The target is a DUF6878 domain-containing protein from Sphingomonadaceae.

Target sequence: MSDTATAAPPAAGSAFDACKQAFFPILAAHGIARVTIGYNGEGDEGQVNDVAAFDDAGDQVDLPAVDCERHQLGFDGTIASDVTDLASALDSFATEALCALYMGWEDNAGSCGELEILTAPRTVTLTHNWRIETFDTTVSEL

Starting antibody Fv, numbered sequentially along each chain: VH: DVQLQESGPGLVKPSQSLSLTCSVTGYSITEGFFWNWIRQFPGNKLEWMGYINLEGIINYNPSLKNRVSITRDTSKNQFFLKLNSVTAEDTARYYCTRSYYYFNYWGQGTLVTVSA VL: DIVMTQSQKFMSTSVGDRVSITCKASQNIKTKLAWYQQKPGQSPKLLIYSASNRFTGVPDRFTGSGSGTDFTLTINNMKSEDLADYFCQQAYGRTHTFGAGTKLELK

A model of the two together, with the target as the first chain:
């Protein structure tokens, strides 16, 4: 089945912090109270493609078609920045969080989970499930 | 200017624990990356021992899981290795490293000898 | 555990030669492989990542190739400063393992 892990938001001054500083005001300005981003990786393949947005009444709404700054941590520790659409920025944020927190999330048996963004408290939570193989052992004497 | 430096006792008696400190300058251990311990035995064989990442998530080499612990002190920008129940086979040069899949920053390494 | 095998522990070579060092993984690791150089008294230094990408500052004479289970580090026009130990390392899944190393020596 799976092995579930939950992580706190990254520390201030990180690429994650820069991304949060970019997308939270946009989410607030467009009345989006909650975003969920689902992922599933196995068989050495992975997808981050289940983005859903919700208003403060809990109804699902479309993400606005607006620009958002995107910030990515480079191999050398520098932050690369550009501008893309909000949906792509959120997708990149989730992908980068997975790679930074749960190396190998798509390899072998893989993992699945959900990143949850709450606009008012400005919180991001990643619920991560590693798939593990277990055995239901039976012993017989012949 | 990222620098990693190992410190700790160079001699440890069998059955005791070895404890090492990695002091990091030029980058915060909570801002990114994986912070690892790797050891190199006489004869040059390298063994990854485990990491602690930016959020404090830990992963150990399964062969060491019951003896190794990795912790950190974020206020001092340090992370630590503890290896329990050591034997002469744990004699090695111990490195701390930073990675994101591949190890591109290494400390100088510190030699730890396990001897009566 | 993914076992990384470098079948030649020592290789004799001459300045100017083309040298190929091999590394075999016990399972498919795609291109998640790195090569390291270690000179006496120094820490390992990253040469190649993701099987074929040269790390910053690495001379063009170093090339990496392969995917799946069979990987090669090639040094074209071997120089005396290239005499060192060379290690492969897999970055597949949740753990890391290294090959036992290949030492280049002068003929």

All structures and outcomes here are computed predictions, not measurements.

Trial 1 changes VH isoleucine 57 to serine, which likely makes the antibody a looser binder than the starting design. In CDR-H2, Ile57 rests against the target's Leu101 and Tyr102, whereas the mutant cannot be placed reliably. A small, polar serine presumably covers this hydrophobic patch poorly.

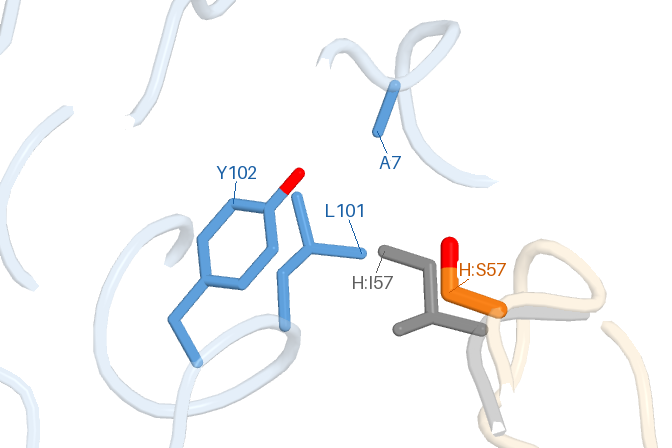
VH isoleucine 57 to serine near target Leu101 and Tyr102, with the old side chain gray, the new one orange and target residues blue. Only one of the repeated predictions is pictured each time, with dashes for its possible hydrogen bonds; the text follows the consensus of the predictions, so the two can differ.

Trial 2 sets VL tyrosine 92 to lysine against the running best, and predicted binding is indistinguishable. This CDR-L3 tyrosine touches the target's Asp107 and hydrogen-bonds to Asp44 and the Asn108 backbone. Lysine reaches the same residues and forms a salt bridge with Asp44, apparently an even trade on this acidic surface. Tyrosine stays.

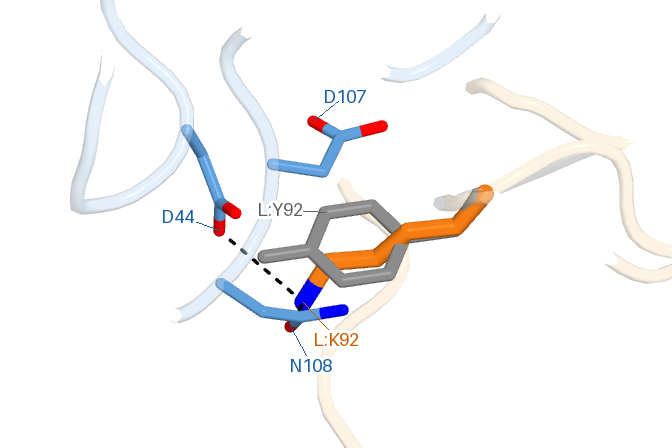
VL tyrosine 92 to lysine, with target Asp44, Asp107 and Asn108.

In trial 3, VL histidine 96 to phenylalanine probably leaves binding about as tight. Either ring lies against the target's Met103, suggesting that histidine's polar atoms matter little at this CDR-L3 position. The mutation is not kept.

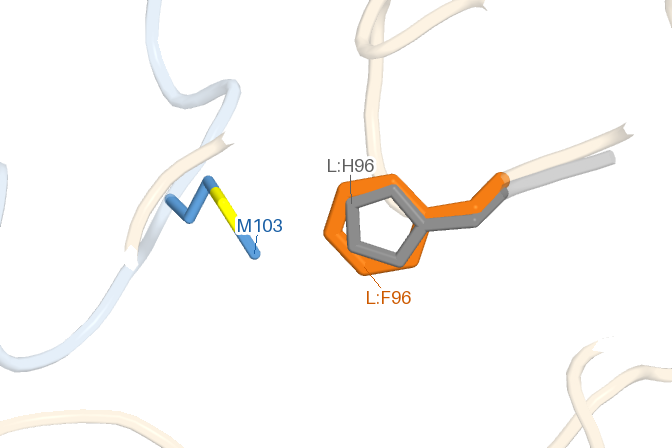
VL histidine 96 to phenylalanine, with target Met103.

The trial 4 mutant, VH glutamate 55 to tyrosine, should bind far less avidly than the running best. In CDR-H2, glutamate touches the target's Pro9, Pro10 and Leu101 and hydrogen-bonds to the Ala11 backbone. With tyrosine, the modelled complex becomes uncertain; a broad, rigid ring may be hard to fit here.

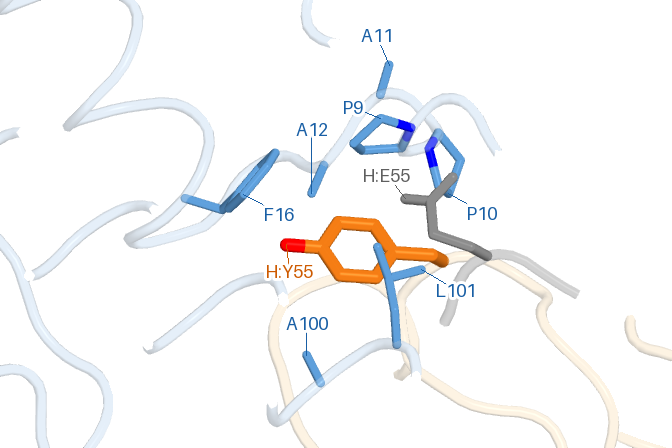
VH glutamate 55 to tyrosine, with target Pro9, Pro10, Ala11 and Leu101.

What VL arginine 94 to phenylalanine produces in trial 5 is weaker predicted binding. Arg94 in CDR-L3 lies against the target's Trp130, and the mutant has no dependable placement. Arginine's reach and its flat, charged tip may suit tryptophan better than a shorter, neutral ring does.

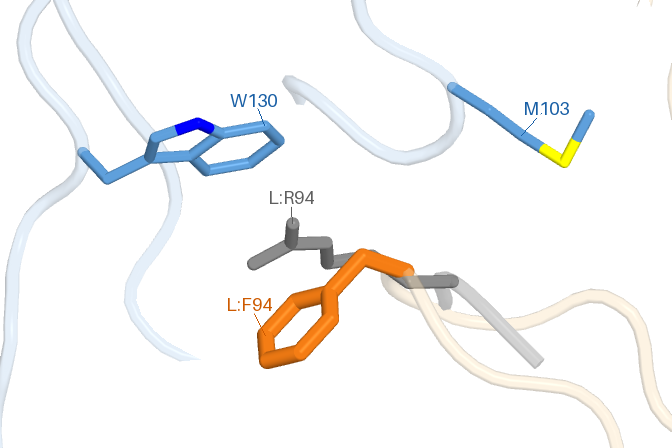
VL arginine 94 to phenylalanine, with target Met103 and Trp130.

In trial 6, VH glutamate 55 to lysine likely makes a tighter binder. Lysine gives up the contacts with the target's Pro9, Pro10 and Ala11, keeping only Leu101, so the contacts alone do not explain the gain. A flexible, positive side chain may simply suit this acidic target. The mutant becomes the running best.

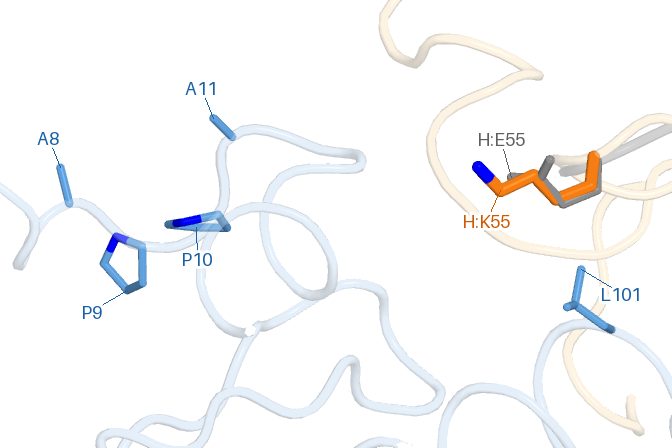
VH glutamate 55 to lysine, with target Pro9, Pro10, Ala11 and Leu101.

Trial 7 compares VH phenylalanine 34 to isoleucine with the running best, and computed binding is much the same. The CDR-H1 ring meets the target's Ala100, Leu101 and Met103, while isoleucine reaches only Met103. The ring's extra nonpolar contact seems to be worth little. The mutation is set aside.

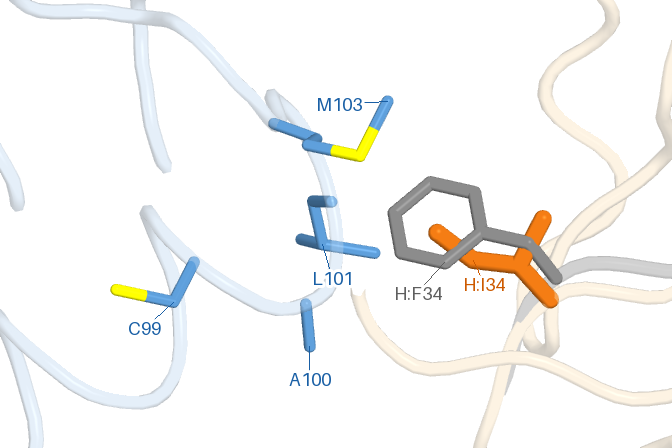
VH phenylalanine 34 to isoleucine, with target Ala100, Leu101 and Met103.

In trial 8, VH leucine 54 to isoleucine probably leaves the antibody binding just as tightly. This CDR-H2 side chain exchanges the target's Phe16 for Leu101, while nearby contacts are both gained and lost. One hydrophobic arrangement appears as good as the other, and leucine stays.

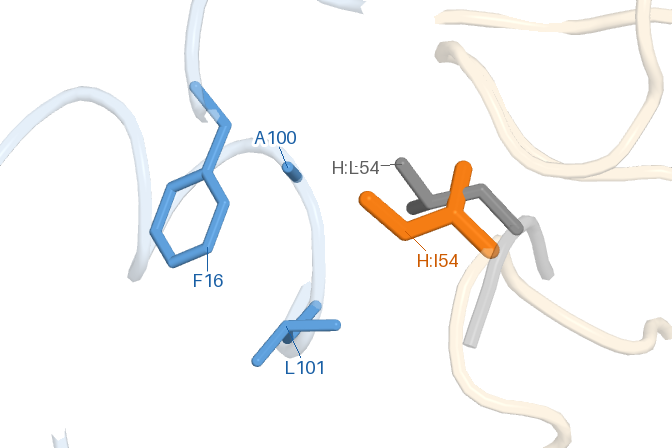
VH leucine 54 to isoleucine, with target Phe16, Ala100 and Leu101.

The trial 9 mutant, VH glutamate 31 to glutamine, should bind much as the running best does. In CDR-H1, Glu31 touches the target's Gly13 and shares a backbone hydrogen bond with it. Glutamine only grazes Gly13, Ser14 and Leu73, so neither that bond nor the charge seems essential. Glutamate is retained.

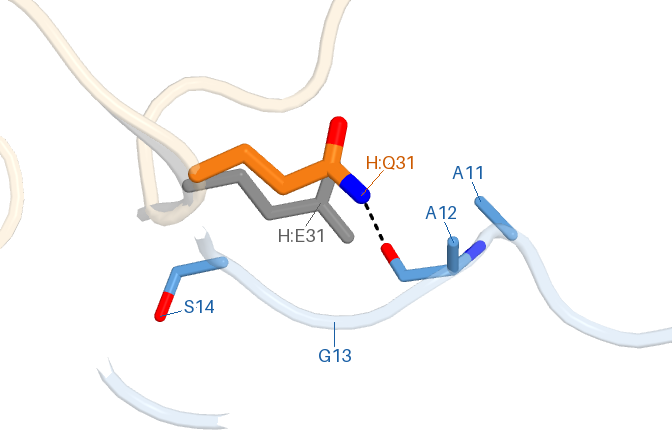
VH glutamate 31 to glutamine, with target Gly13 and Ser14.

In trial 10, VH leucine 54 to aspartate produces far weaker predicted binding. Leucine lies against the target's Phe16, but with aspartate no trustworthy complex emerges. The likely cost is that of pressing a charged, water-loving group against a hydrophobic surface.

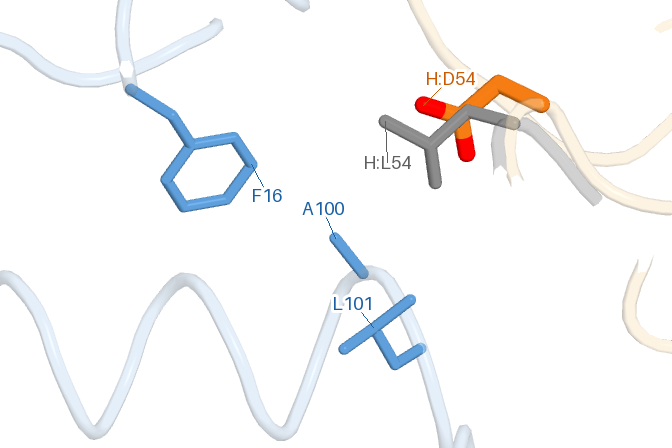
VH leucine 54 to aspartate, with target Phe16, Ala100 and Leu101.

Trial 11, VH leucine 54 to tryptophan, likely makes the binder neither tighter nor looser. Tryptophan keeps the contact with the target's Phe16, adds Gly13 and Leu101, and hydrogen-bonds to the Ala100 backbone. Taken with isoleucine and aspartate, this suggests that hydrophobic character matters here more than size or added contacts. Leucine stays.

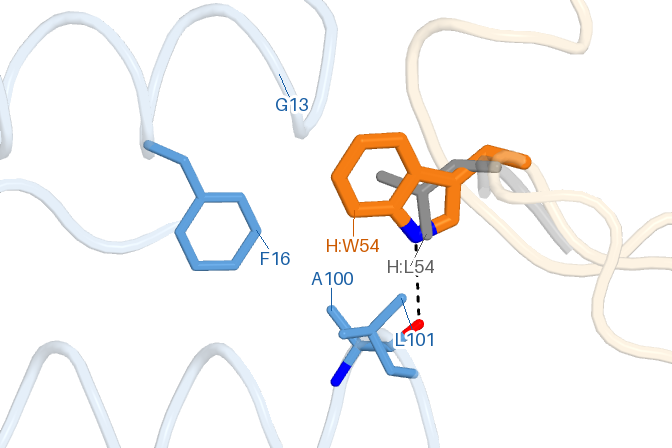
VH leucine 54 to tryptophan, with target Gly13, Phe16, Ala100 and Leu101.

Trial 12 sets VH phenylalanine 34 to tyrosine against the running best, and predicted binding is superior. The ring still meets the target's Ala100 and Met103, and the new hydroxyl comes within hydrogen-bonding reach of the backbone from Cys99 to Met103. Elsewhere, VH Arg98 gains a hydrogen bond to the backbone of target Phe75. The hydroxyl, which both phenylalanine and isoleucine lack, plausibly satisfies exposed backbone groups at the end of a helix. This mutation is carried forward.

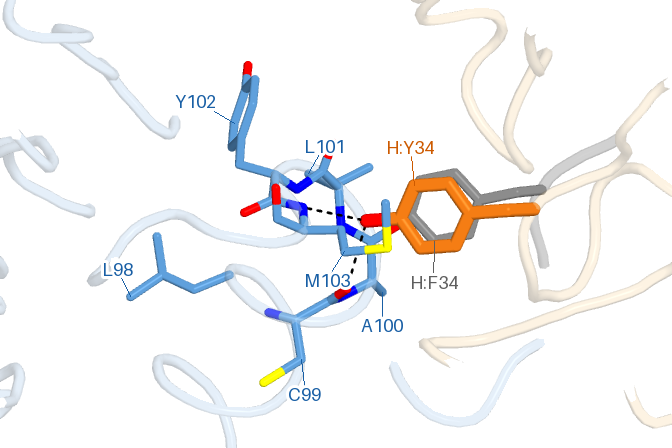
VH phenylalanine 34 to tyrosine, with the target stretch from Leu98 to Met103.

In trial 13, VL glycine 93 to methionine probably leaves the antibody binding much less tightly. The backbone of this CDR-L3 glycine hydrogen-bonds to the target's Asp107, and the mutant's position on the target is unresolved. A side chain may crowd that close approach or disturb the shape of the loop.

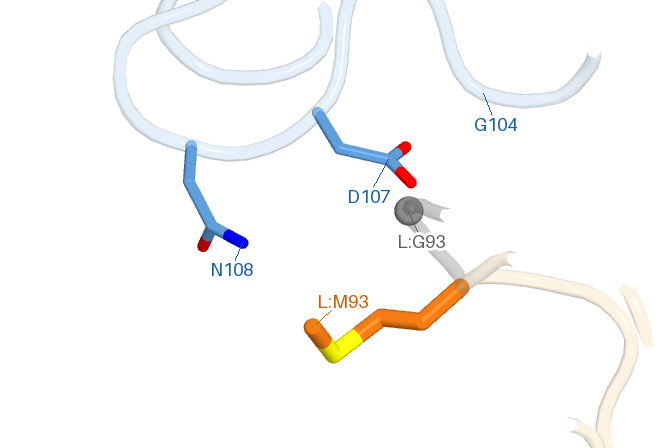
VL glycine 93 to methionine, with target Gly104, Asp107 and Asn108.

The trial 14 mutant, VH tyrosine 101 to glycine, should bind more avidly than the running best. The CDR-H3 tyrosine rests on the target's Met103, which glycine scarcely reaches and VL His96 now leaves. However, VH Tyr100 moves onto Met103, VH Asn104 meets target Phe75, and VL Lys30 gains a salt bridge with target Asp107. Removing the ring may let its neighbours settle more closely. Glycine joins the running best.

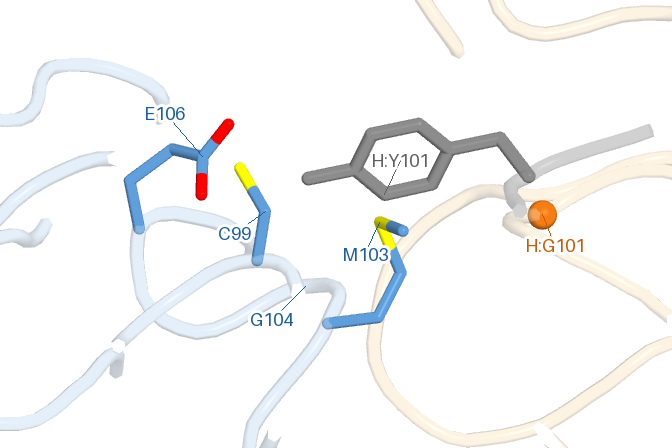
VH tyrosine 101 to glycine, with target Cys99, Met103, Gly104 and Glu106.

What VH asparagine 104 to aspartate produces in trial 15 is tighter predicted binding. In CDR-H3, asparagine touches the target's Phe75 and hydrogen-bonds to its backbone, whereas aspartate merely brushes Asp76 and Gly77. VL Tyr49 gains contact with target Asp76, and VL Phe55 shifts there from Phe75. Aspartate's own contacts do not explain the gain, which may come from this rearrangement. The mutation is kept.

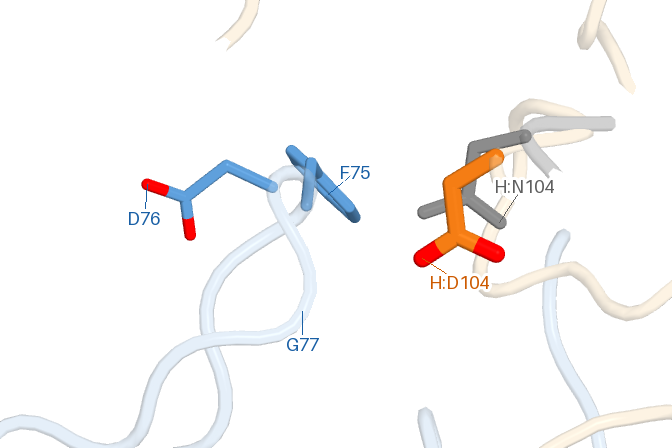
VH asparagine 104 to aspartate, with target Phe75, Asp76 and Gly77.

The best design overall carries four VH mutations: phenylalanine 34 to tyrosine, glutamate 55 to lysine, tyrosine 101 to glycine and asparagine 104 to aspartate. It is predicted to bind far better than the starting design, through a confidently modelled interface.

Final sequence: VH: DVQLQESGPGLVKPSQSLSLTCSVTGYSITEGFYWNWIRQFPGNKLEWMGYINLKGIINYNPSLKNRVSITRDTSKNQFFLKLNSVTAEDTARYYCTRSYGYFDYWGQGTLVTVSA VL: DIVMTQSQKFMSTSVGDRVSITCKASQNIKTKLAWYQQKPGQSPKLLIYSASNRFTGVPDRFTGSGSGTDFTLTINNMKSEDLADYFCQQAYGRTHTFGAGTKLELK

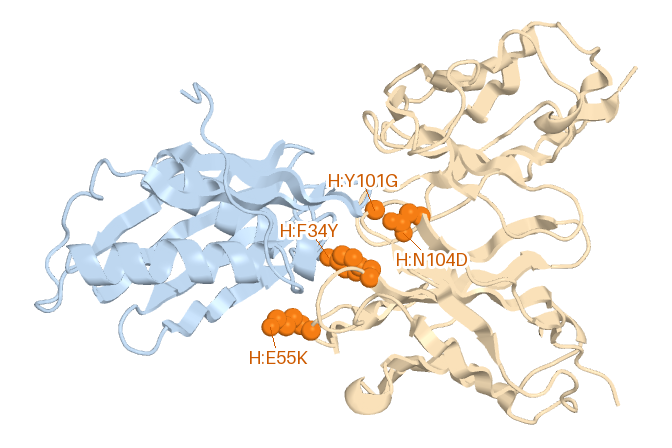
The final complex, with the target pale blue, the binder pale orange and side chains that differ from the start as orange spheres.

Around the target's Phe16 and its Cys99 to Met103 stretch, the predictions favor hydrophobic cover with well-placed polar groups. That means a hydrophobic residue at VH 54, isoleucine at VH 57, lysine at VH 55, and tyrosine at VH 34 to hydrogen-bond with the backbone. In CDR-H3 they favor glycine at 101, beside the broadly contacting Tyr100, and aspartate at 104. VH Phe33, Tyr100 and Tyr102 and VL Tyr49 and Phe55 cover the target's Leu73 to Gly77 region, though no trial tests them.

The target's acidic Asp44, Glu106 and Asp107 are met by VL Lys30 and Lys32, also untested, with tyrosine or lysine at VL 92 and glycine at VL 93. Arginine is preferred at VL 94, against target Trp130. The predictions argue most strongly against aspartate at VH 54, tyrosine at VH 55 and methionine at VL 93, and also against serine at VH 57 and phenylalanine at VL 94.